# Antibody Fv designs against a Thermomonosporaceae DJ-1/PfpI family protein

Target (residues written without a prefix): MRVAFVIYDGFQILDLTGPHEVFEATGRYECLVVGRRAGPVTASGGLRVHAPSGPDLAPESIDTLVVAGGAGVDEARGDAALVGWVARTARTARRVASVCSGALLLAEAGVLEGRRVTTHWGREEQLQV

Starting Fv (heavy chain H: and light chain L:, each numbered sequentially): VH: EVQLVESGAEVKKPGSSVKVSCMASGGTSGVNFISWVRQAPGQGLEWMGGINVFYGIANYAQKFQGRVTITADASTSTVYMELSSLRSEDTAVYYCARVSKEDLPSRISYYMDVWGQGTTVTVSS VL: QSALTQPASLSGSPGQSITISCSGSSSNIGKNGSISWYQQHPGKAPKLIIYDASKRPSGVSDRLSGSKSGTTASLTISGLQAEDEADYYCSSNENASNLVFGGGTKLTVL

Folding the sequences together gives this model.
């Protein structure tokens, strides 16, 4: 099964690395990292992560979509290509999740309406999308 | 150079169990996943299961679910495969192999680049 | 019962080229193209010869090449030699733990 992790400049490094390690440890998931474009993405703490692809993966091939949070989310919400891809992917994904403020990117994509979504690792709310 | 060395040949009776070992040596960084693949006489390769050697999380092919147990001992760089309730059709060569990966723009490429020499298990009455 | 279909046997003469097919579906070969090929001589362990459909590991002859089109992967061996006589397996690998092998092809040289 394919898991796509959405990151952008100013994302929180643990919002990627935590869930990525959990999925990778099982050996049952193909874990893909998606930025605004292929190339380096700088986390809020200054660490750089290479995103192998931009938002051009086949949306219907994604089982689980995970959106990182971070201070950069306000700029990322303004990226129509990224938001559009998130919206298309969320329509067919079995699971959609966000960490912290990553829910704001999902909201901009119109994803939260009528869909089950988890919005935070430590939060106890779950949203039906 | 990573090498995988398996335990010696085994002769077993029906209904018993066999435990095959696979020891990694020669610079074991990059050994994260080990698969077990068997080959009955004159037959093809059949995946049995695999393990994340760091976390000890194992996955099994549906056919072997309930009869196979794969474990890892990180302190000795050794993985074990135990097959229970042996039958004559379990007579095969049992290979361990390292699963490696390459991150690519739209996919992950998985492949088995290092193989053990194989362990012959014979089940006869 | 394998999701990957290979011819059971093929033969060729020394110096010829031969192509071994591996037919799958849109859900494996057609989906991601992550195909590997293994060569196995009698009494020996399998050896990786092609990964990611077309890449060769270090030490593998450039006479061996791989390709993929649609739902079929192909292994081509040019300039056949006696040492190419072996069994060949394709594998579709969707993650670290879900590995599928083709049924294998016995290649005979002359």
């Amino acid at each position: 099964m394919r898991v796509a992790f959405v990151i952008y400049d100013g994302f929180q490094i643990l919002d990627l690395t935590g869930p990525h390690e959990v999925f990778e440890a099982t050996g049952r998931y193909e874990c893909l990292v998606v930025g605004r474009r292929a190339g380096p993405v700088t986390a809020s703490g200054g660490l750089r992560v290479h995103a192998p692809s931009g938002p051009d993966l086949a949306p219907e091939s994604i089982d689980t979509l995970v959106v990182a949070g971070g201070a950069g989310v306000d700029e990322a919400r303004g990226d129509a290509a990224l938001v559009g891809w998130v919206a298309r992917t969320a329509r067919t994904a079995r699971r959609v999740a966000s960490v912290c403020s990553g829910a704001l990117l999902l909201a901009e994509a119109g994803v939260l309406e009528g869909r089950r979504v988890t919005t935070h690792w430590g939060r106890e709310e779950q949203l039906q999308v | 150079e990573v090498q995988l060395v398996e335990s010696g040949a085994e002769v077993k009776k029906p209904g018993s169990s066999v435990k095959v070992s696979c020891m990694a040596s020669g610079g074991t960084s990059g050994v994260n996943f080990i698969s077990w693949v068997r080959q009955a006489p004159g037959q093809g390769l059949e995946w049995m299961g695999g393990i994340n050697v760091f976390y000890g999380i194992a996955n099994y092919a549906q056919k072997f679910q309930g009869r196979v147990t794969i474990t890892a001992d990180a302190s000795t760089s050794t993985v074990y495969m135990e097959l229970s309730s042996l039958r004559s059709e379990d007579t095969a060569v049992y290979y361990c192999a390292r699963v490696s990966k390459e991150d690519l723009p739209s996919r992950i490429s998985y492949y088995m680049d290092v193989w053990g020499q194989g362990t012959t298990v014979t089940v006869s009455s | 019962q394998s999701a990957l279909t290979q011819p059971a046997s093929l033969s060729g003469s020394p110096g010829q080229s031969i192509t071994i097919s591996c037919s799958g579906s849109s859900s494996n070969i057609g989906k991601n193209g992550s195909i590997s090929w293994y060569q196995q001589h009698p009494g020996k362990a399998p050896k990786l010869i092609i990964y990611d459909a077309s890449k060769r590991p270090s030490g593998v002859s450039d006479r061996l090449s791989g390709s993929k089109s649609g739902t079929t992967a192909s292994l081509t061996i040019s300039g056949l030699q006696a040492e190419d006589e072996a069994d060949y397996y394709c594998s579709s690998n969707e993650n670290a733990s879900n590995l599928v092998f083709g049924g294998g092809t016995k290649l005979t040289v002359l």

All structures and binding effects here are computed and would need confirming by experiment.

## 1. H:F33L + H:P105R

H:F33, in CDR-H1, rests against G27 in a target loop, and H:P105, in CDR-H3, grazes P52. The design underperforms badly in silico, and the starting Fv remains the parent. No reliable binding mode emerges, so new contacts cannot be read. Leucine may cover the exposed glycine backbone less well than a flat ring, or losing proline may loosen CDR-H3.

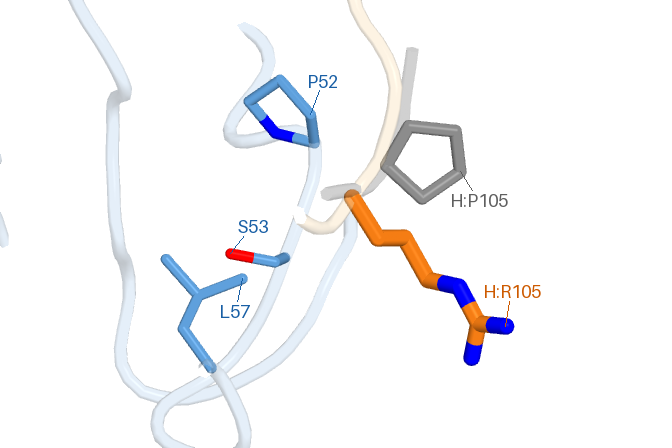
H:P105R near P52, S53 and L57, with the old side chain gray, the new one orange and target residues blue. Dashes in these pictures mark polar contacts in a single prediction; only those that persist from model to model count as bonds in the text.

## 2. H:F33Y + H:I108Y

H:F33 lies on G27, while H:I108, in CDR-H3, hydrogen-bonds through its backbone to E30 and packs against E30 and L32 on a target strand. Predicted affinity falls sharply, and the pair is dropped. The model cannot place the Fv with confidence. Both swaps add bulk and a hydroxyl, and either could crowd a close fit.

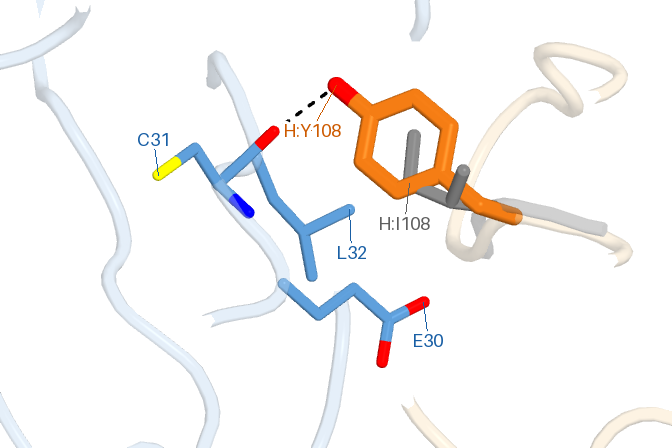
H:I108Y beside E30, C31 and L32.

## 3. H:N52D + H:Y55S

Both CDR-H2 residues sit against a target helix. H:N52 touches A25 and hydrogen-bonds to its backbone, and H:Y55 covers E21 and A25 while hydrogen-bonding to E21. The result is a far poorer predicted binder, so the parent stands. Its position on the target is uncertain. Aspartate cannot donate a hydrogen bond as asparagine does and brings negative charge toward E21 and E24, while serine lacks tyrosine's reach. Either change could be responsible.

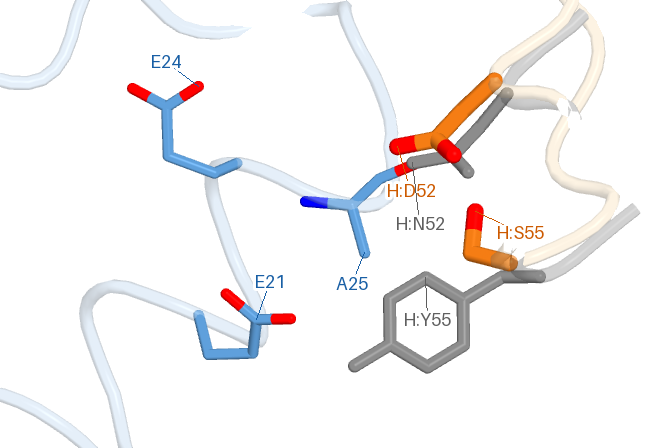
H:N52D + H:Y55S overlaid on the parent's pose, with E21, E24 and A25.

## 4. H:I57H + H:P105F

H:I57, in CDR-H2, packs against A25, and H:P105 lightly touches P52. The modelled interaction gets much weaker, and neither swap is kept. There is no trustworthy complex to inspect. Histidine may be too polar a partner for the alanine methyl group, and phenylalanine removes proline's restraint on the loop.

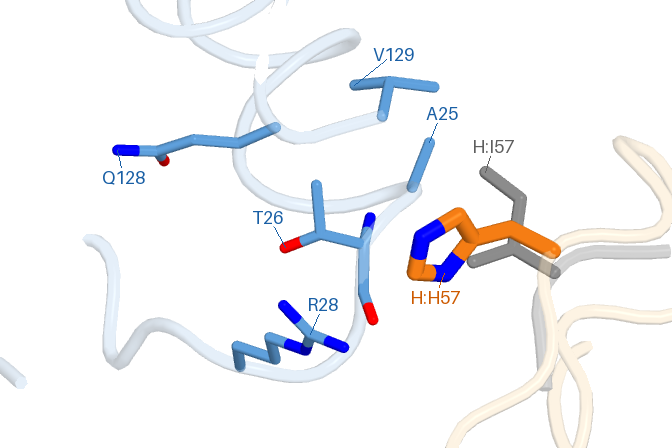
H:I57H with A25, T26 and R28.

## 5. H:F33L + H:I57W

The parent's residues here contact G27 and A25, respectively. Together these swaps are predicted to be severely damaging and are discarded. Again the Fv finds no well-defined placement. Both positions stay hydrophobic, which suggests that shape matters at one or both.

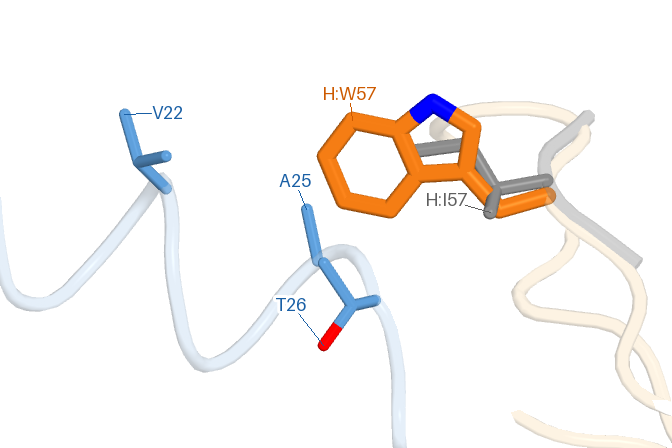
H:I57W overlaid on the parent's pose, with V22, A25 and T26.

## 6. H:N32R + L:N32Y

H:N32, in CDR-H1, has no consistent target contact, and L:N32, in CDR-L1, only brushes E30. This design outperforms the parent in silico and takes its place.

H:R32 forms a salt bridge with E21, and L:Y32 skims M1, R2 and E30. Elsewhere, a backbone hydrogen bond to R2 passes from H:S106 to L:K31, and L:E94 gains a hydrogen bond to the M1 backbone. A long cationic side chain reaching the acidic helix is a plausible source of the gain, though the tyrosine and the shifted contacts may contribute.

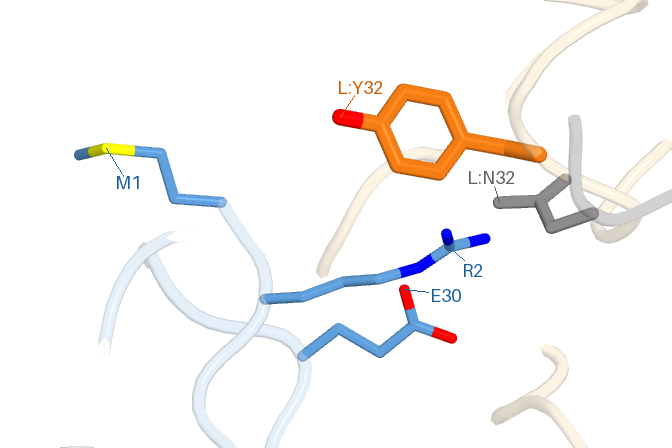
L:N32Y next to M1, R2 and E30.

## 7. H:F33H + L:S97H

These residues both meet G27. H:F33 packs against it, and L:S97, in CDR-L3, hydrogen-bonds to its backbone through both main chain and side chain. Predicted affinity falls steeply, leaving design 6 as the parent. The binding geometry is unresolved. Histidine may be too large to stand in for serine so close to the target backbone, or too polar to replace the phenyl ring.

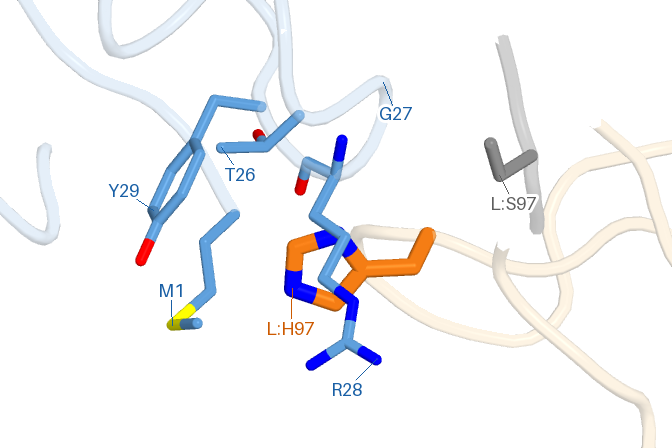
L:S97H overlaid on the parent's pose, with T26, G27, R28 and Y29.

## 8. L:G33A + L:E94S

L:G33, in CDR-L1, makes no lasting contact with the target, while L:E94, in CDR-L3, hydrogen-bonds to the M1 backbone. The modelled interaction gets stronger, and this design becomes the parent.

L:A33 still stays clear of the target, and L:S94 only grazes E30, giving up the bond to M1. L:K31 loses its bond to R2, while L:Y32 now packs against P59. The contacts alone do not readily explain the gain. Alanine may steady CDR-L1, or serine may relieve repulsion near E30.

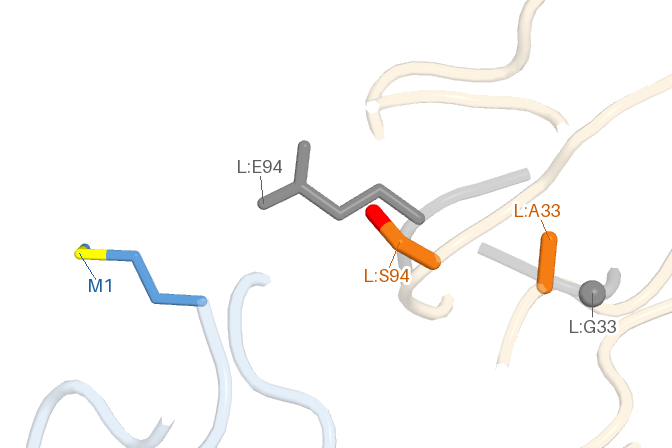
L:G33A + L:E94S, with M1.

## 9. H:F33N + H:N59Q

H:F33 covers G27, and H:N59, in CDR-H2, hydrogen-bonds to the T26 backbone and leans on R28. Against the parent, the design underperforms by a wide margin in silico and is set aside. No dependable pose is found. Asparagine gives up the ring's nonpolar face, and glutamine's extra length may misplace the amide that meets T26.

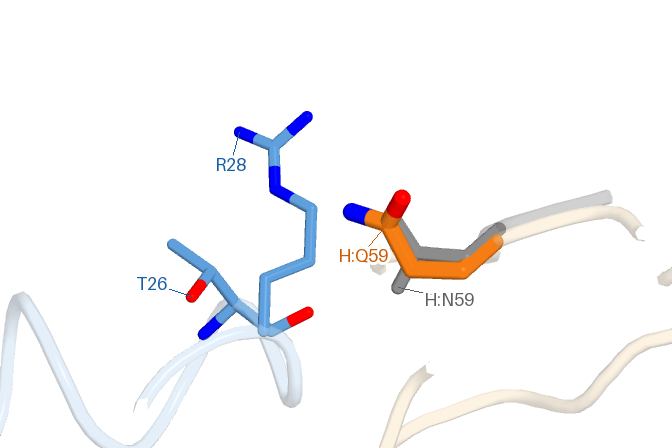
H:N59Q overlaid on the parent's pose, with T26 and R28.

## 10. H:P105V + H:R107N

Both CDR-H3 residues make only glancing contacts, H:P105 with P52, S53 and L57, and H:R107 with E30 and L32. This is a much poorer predicted binder, and the parent is unchanged. The model does not settle on a complex, and such light contacts hardly account for that. Proline may hold the loop in shape, since every design replacing it fares badly, although always alongside another swap. Losing a positive charge near E30 could also matter.

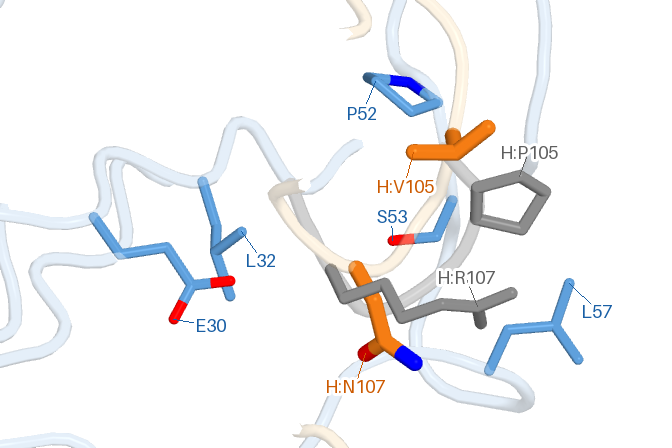
H:P105V + H:R107N overlaid on the parent's pose, with E30, L32, P52, S53 and L57.

## 11. H:L104R + H:I108S

In CDR-H3, H:L104 brushes P52, and H:I108 packs along E30, C31 and L32 while its backbone hydrogen-bonds to E30. The pair is predicted to be highly damaging and is not carried forward.

H:R104 still just reaches P52. H:S108 keeps the backbone bond and the packing on E30 but loses C31 and L32, and new packing of H:F33 on A25 and H:K101 on E24 does not compensate. Lost hydrophobic cover on the strand is the likeliest cause, though the arginine may share responsibility.

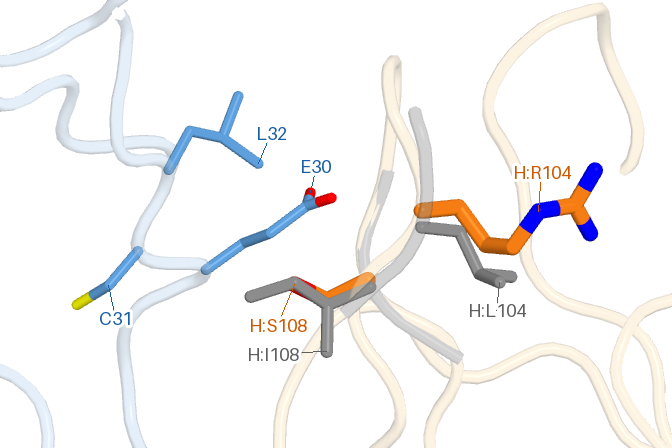
H:L104R + H:I108S with the parent overlaid on the new pose, alongside E30, C31 and L32.

## 12. L:N93Q + L:N95T

In CDR-L3, L:N93 has no regular target contact, whereas L:N95 lies against G27, R28 and Y29 and hydrogen-bonds to the R28 backbone. Predicted affinity is essentially unchanged, so design 8 remains the parent.

L:Q93 stays off the target. L:T95 packs against R28 and Y29 and bonds to the G27 backbone instead, while L:A96 loses its main-chain bond to G27. A small polar residue seems able to serve here by finding another backbone partner.

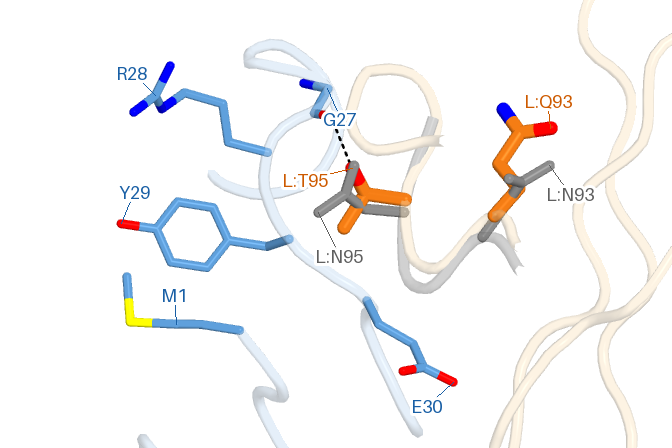
L:N93Q + L:N95T with G27, R28, Y29 and E30.

## 13. H:F33K + L:Y32D

H:F33 sits on G27, and L:Y32 packs against R2 and P59. The modelled interaction gets far weaker, and both swaps are dropped. The Fv cannot be positioned reliably. Each swap trades an aromatic ring for a charge, probably sacrificing packing, and the chance of pairing aspartate with R2 does not rescue the design.

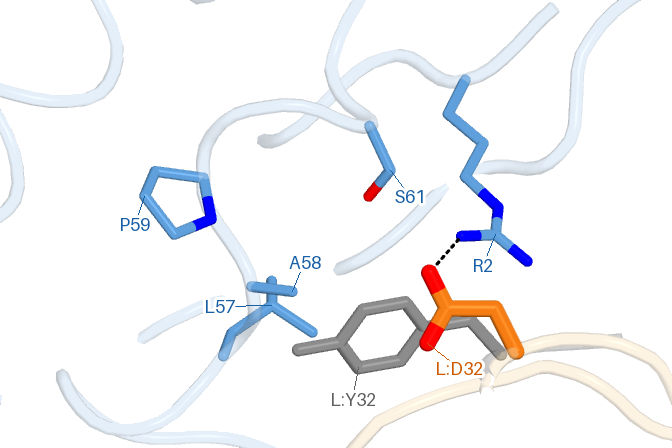
L:Y32D near R2, L57, A58 and P59.

## 14. H:D103T + L:N98D

H:D103, in CDR-H3, just reaches P52, and L:N98, in CDR-L3, has no stable target contact. Predicted affinity rises, and both swaps are kept.

H:T103 packs against P52, and L:D98 forms a salt bridge with R28. Threonine's methyl group probably suits the proline ring better than a carboxylate does, while the new acid complements the arginine. Their separate contributions are unknown.

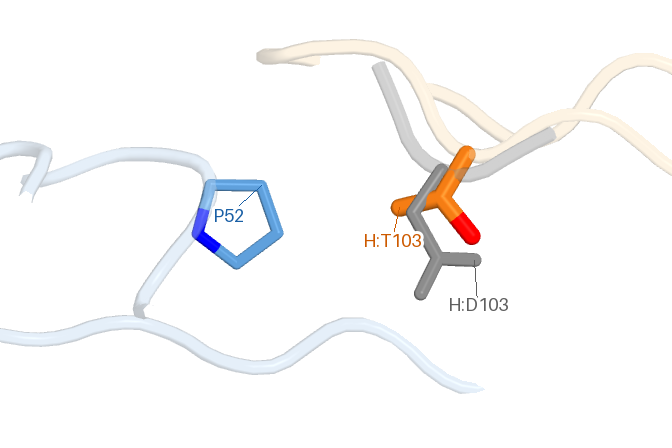
H:D103T beside P52.

## The final design and what the target favors

Design 14 is the best overall, carrying H:N32R + H:D103T + L:N32Y + L:G33A + L:E94S + L:N98D. It is a far better predicted binder than the starting Fv, although confidence in its modelled interface is only moderate.

Final sequence: VH: EVQLVESGAEVKKPGSSVKVSCMASGGTSGVRFISWVRQAPGQGLEWMGGINVFYGIANYAQKFQGRVTITADASTSTVYMELSSLRSEDTAVYYCARVSKETLPSRISYYMDVWGQGTTVTVSS VL: QSALTQPASLSGSPGQSITISCSGSSSNIGKYASISWYQQHPGKAPKLIIYDASKRPSGVSDRLSGSKSGTTASLTISGLQAEDEADYYCSSNSNASDLVFGGGTKLTVL

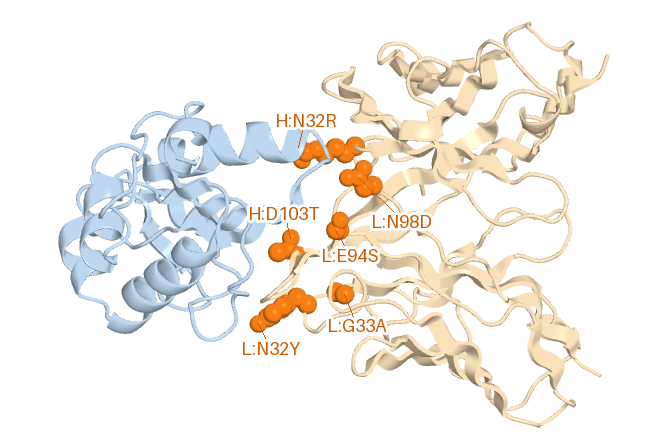
The whole final complex, with the target pale blue, the binder pale orange and side chains that differ from the start as orange spheres.

The predictions favor preserving the fit around target residues A25 to L32. On the helix, that means the amide of H:N52, the phenol of H:Y55 and the aliphatic H:I57 against A25. The loop around G27 takes a phenyl ring at H:F33, short polar side chains at H:N59, L:N95 and L:S97, and main-chain bonding from L:A96. Threonine appears tolerated at L:95. Along the strand, H:I108 supplies a branched hydrophobe, with H:Y110 bonding to the Y29 backbone and packing on E30.

Around this core, the predictions favor complementary charges: H:R32 for E21, H:K101 for E24 and L:D98 for R28. They also favor uncharged packing partners for the target's prolines, H:T103 on P52 and L:Y32 on P59.

Swaps to avoid are those that replace H:F33 or H:P105, or alter the size or polarity of H:I57, H:I108 or the H:N52 and H:Y55 pair. Every design doing so is a far poorer predicted binder, though all swaps come in pairs and none is tested alone. The predicted gains come mostly from positions that began with little or no target contact.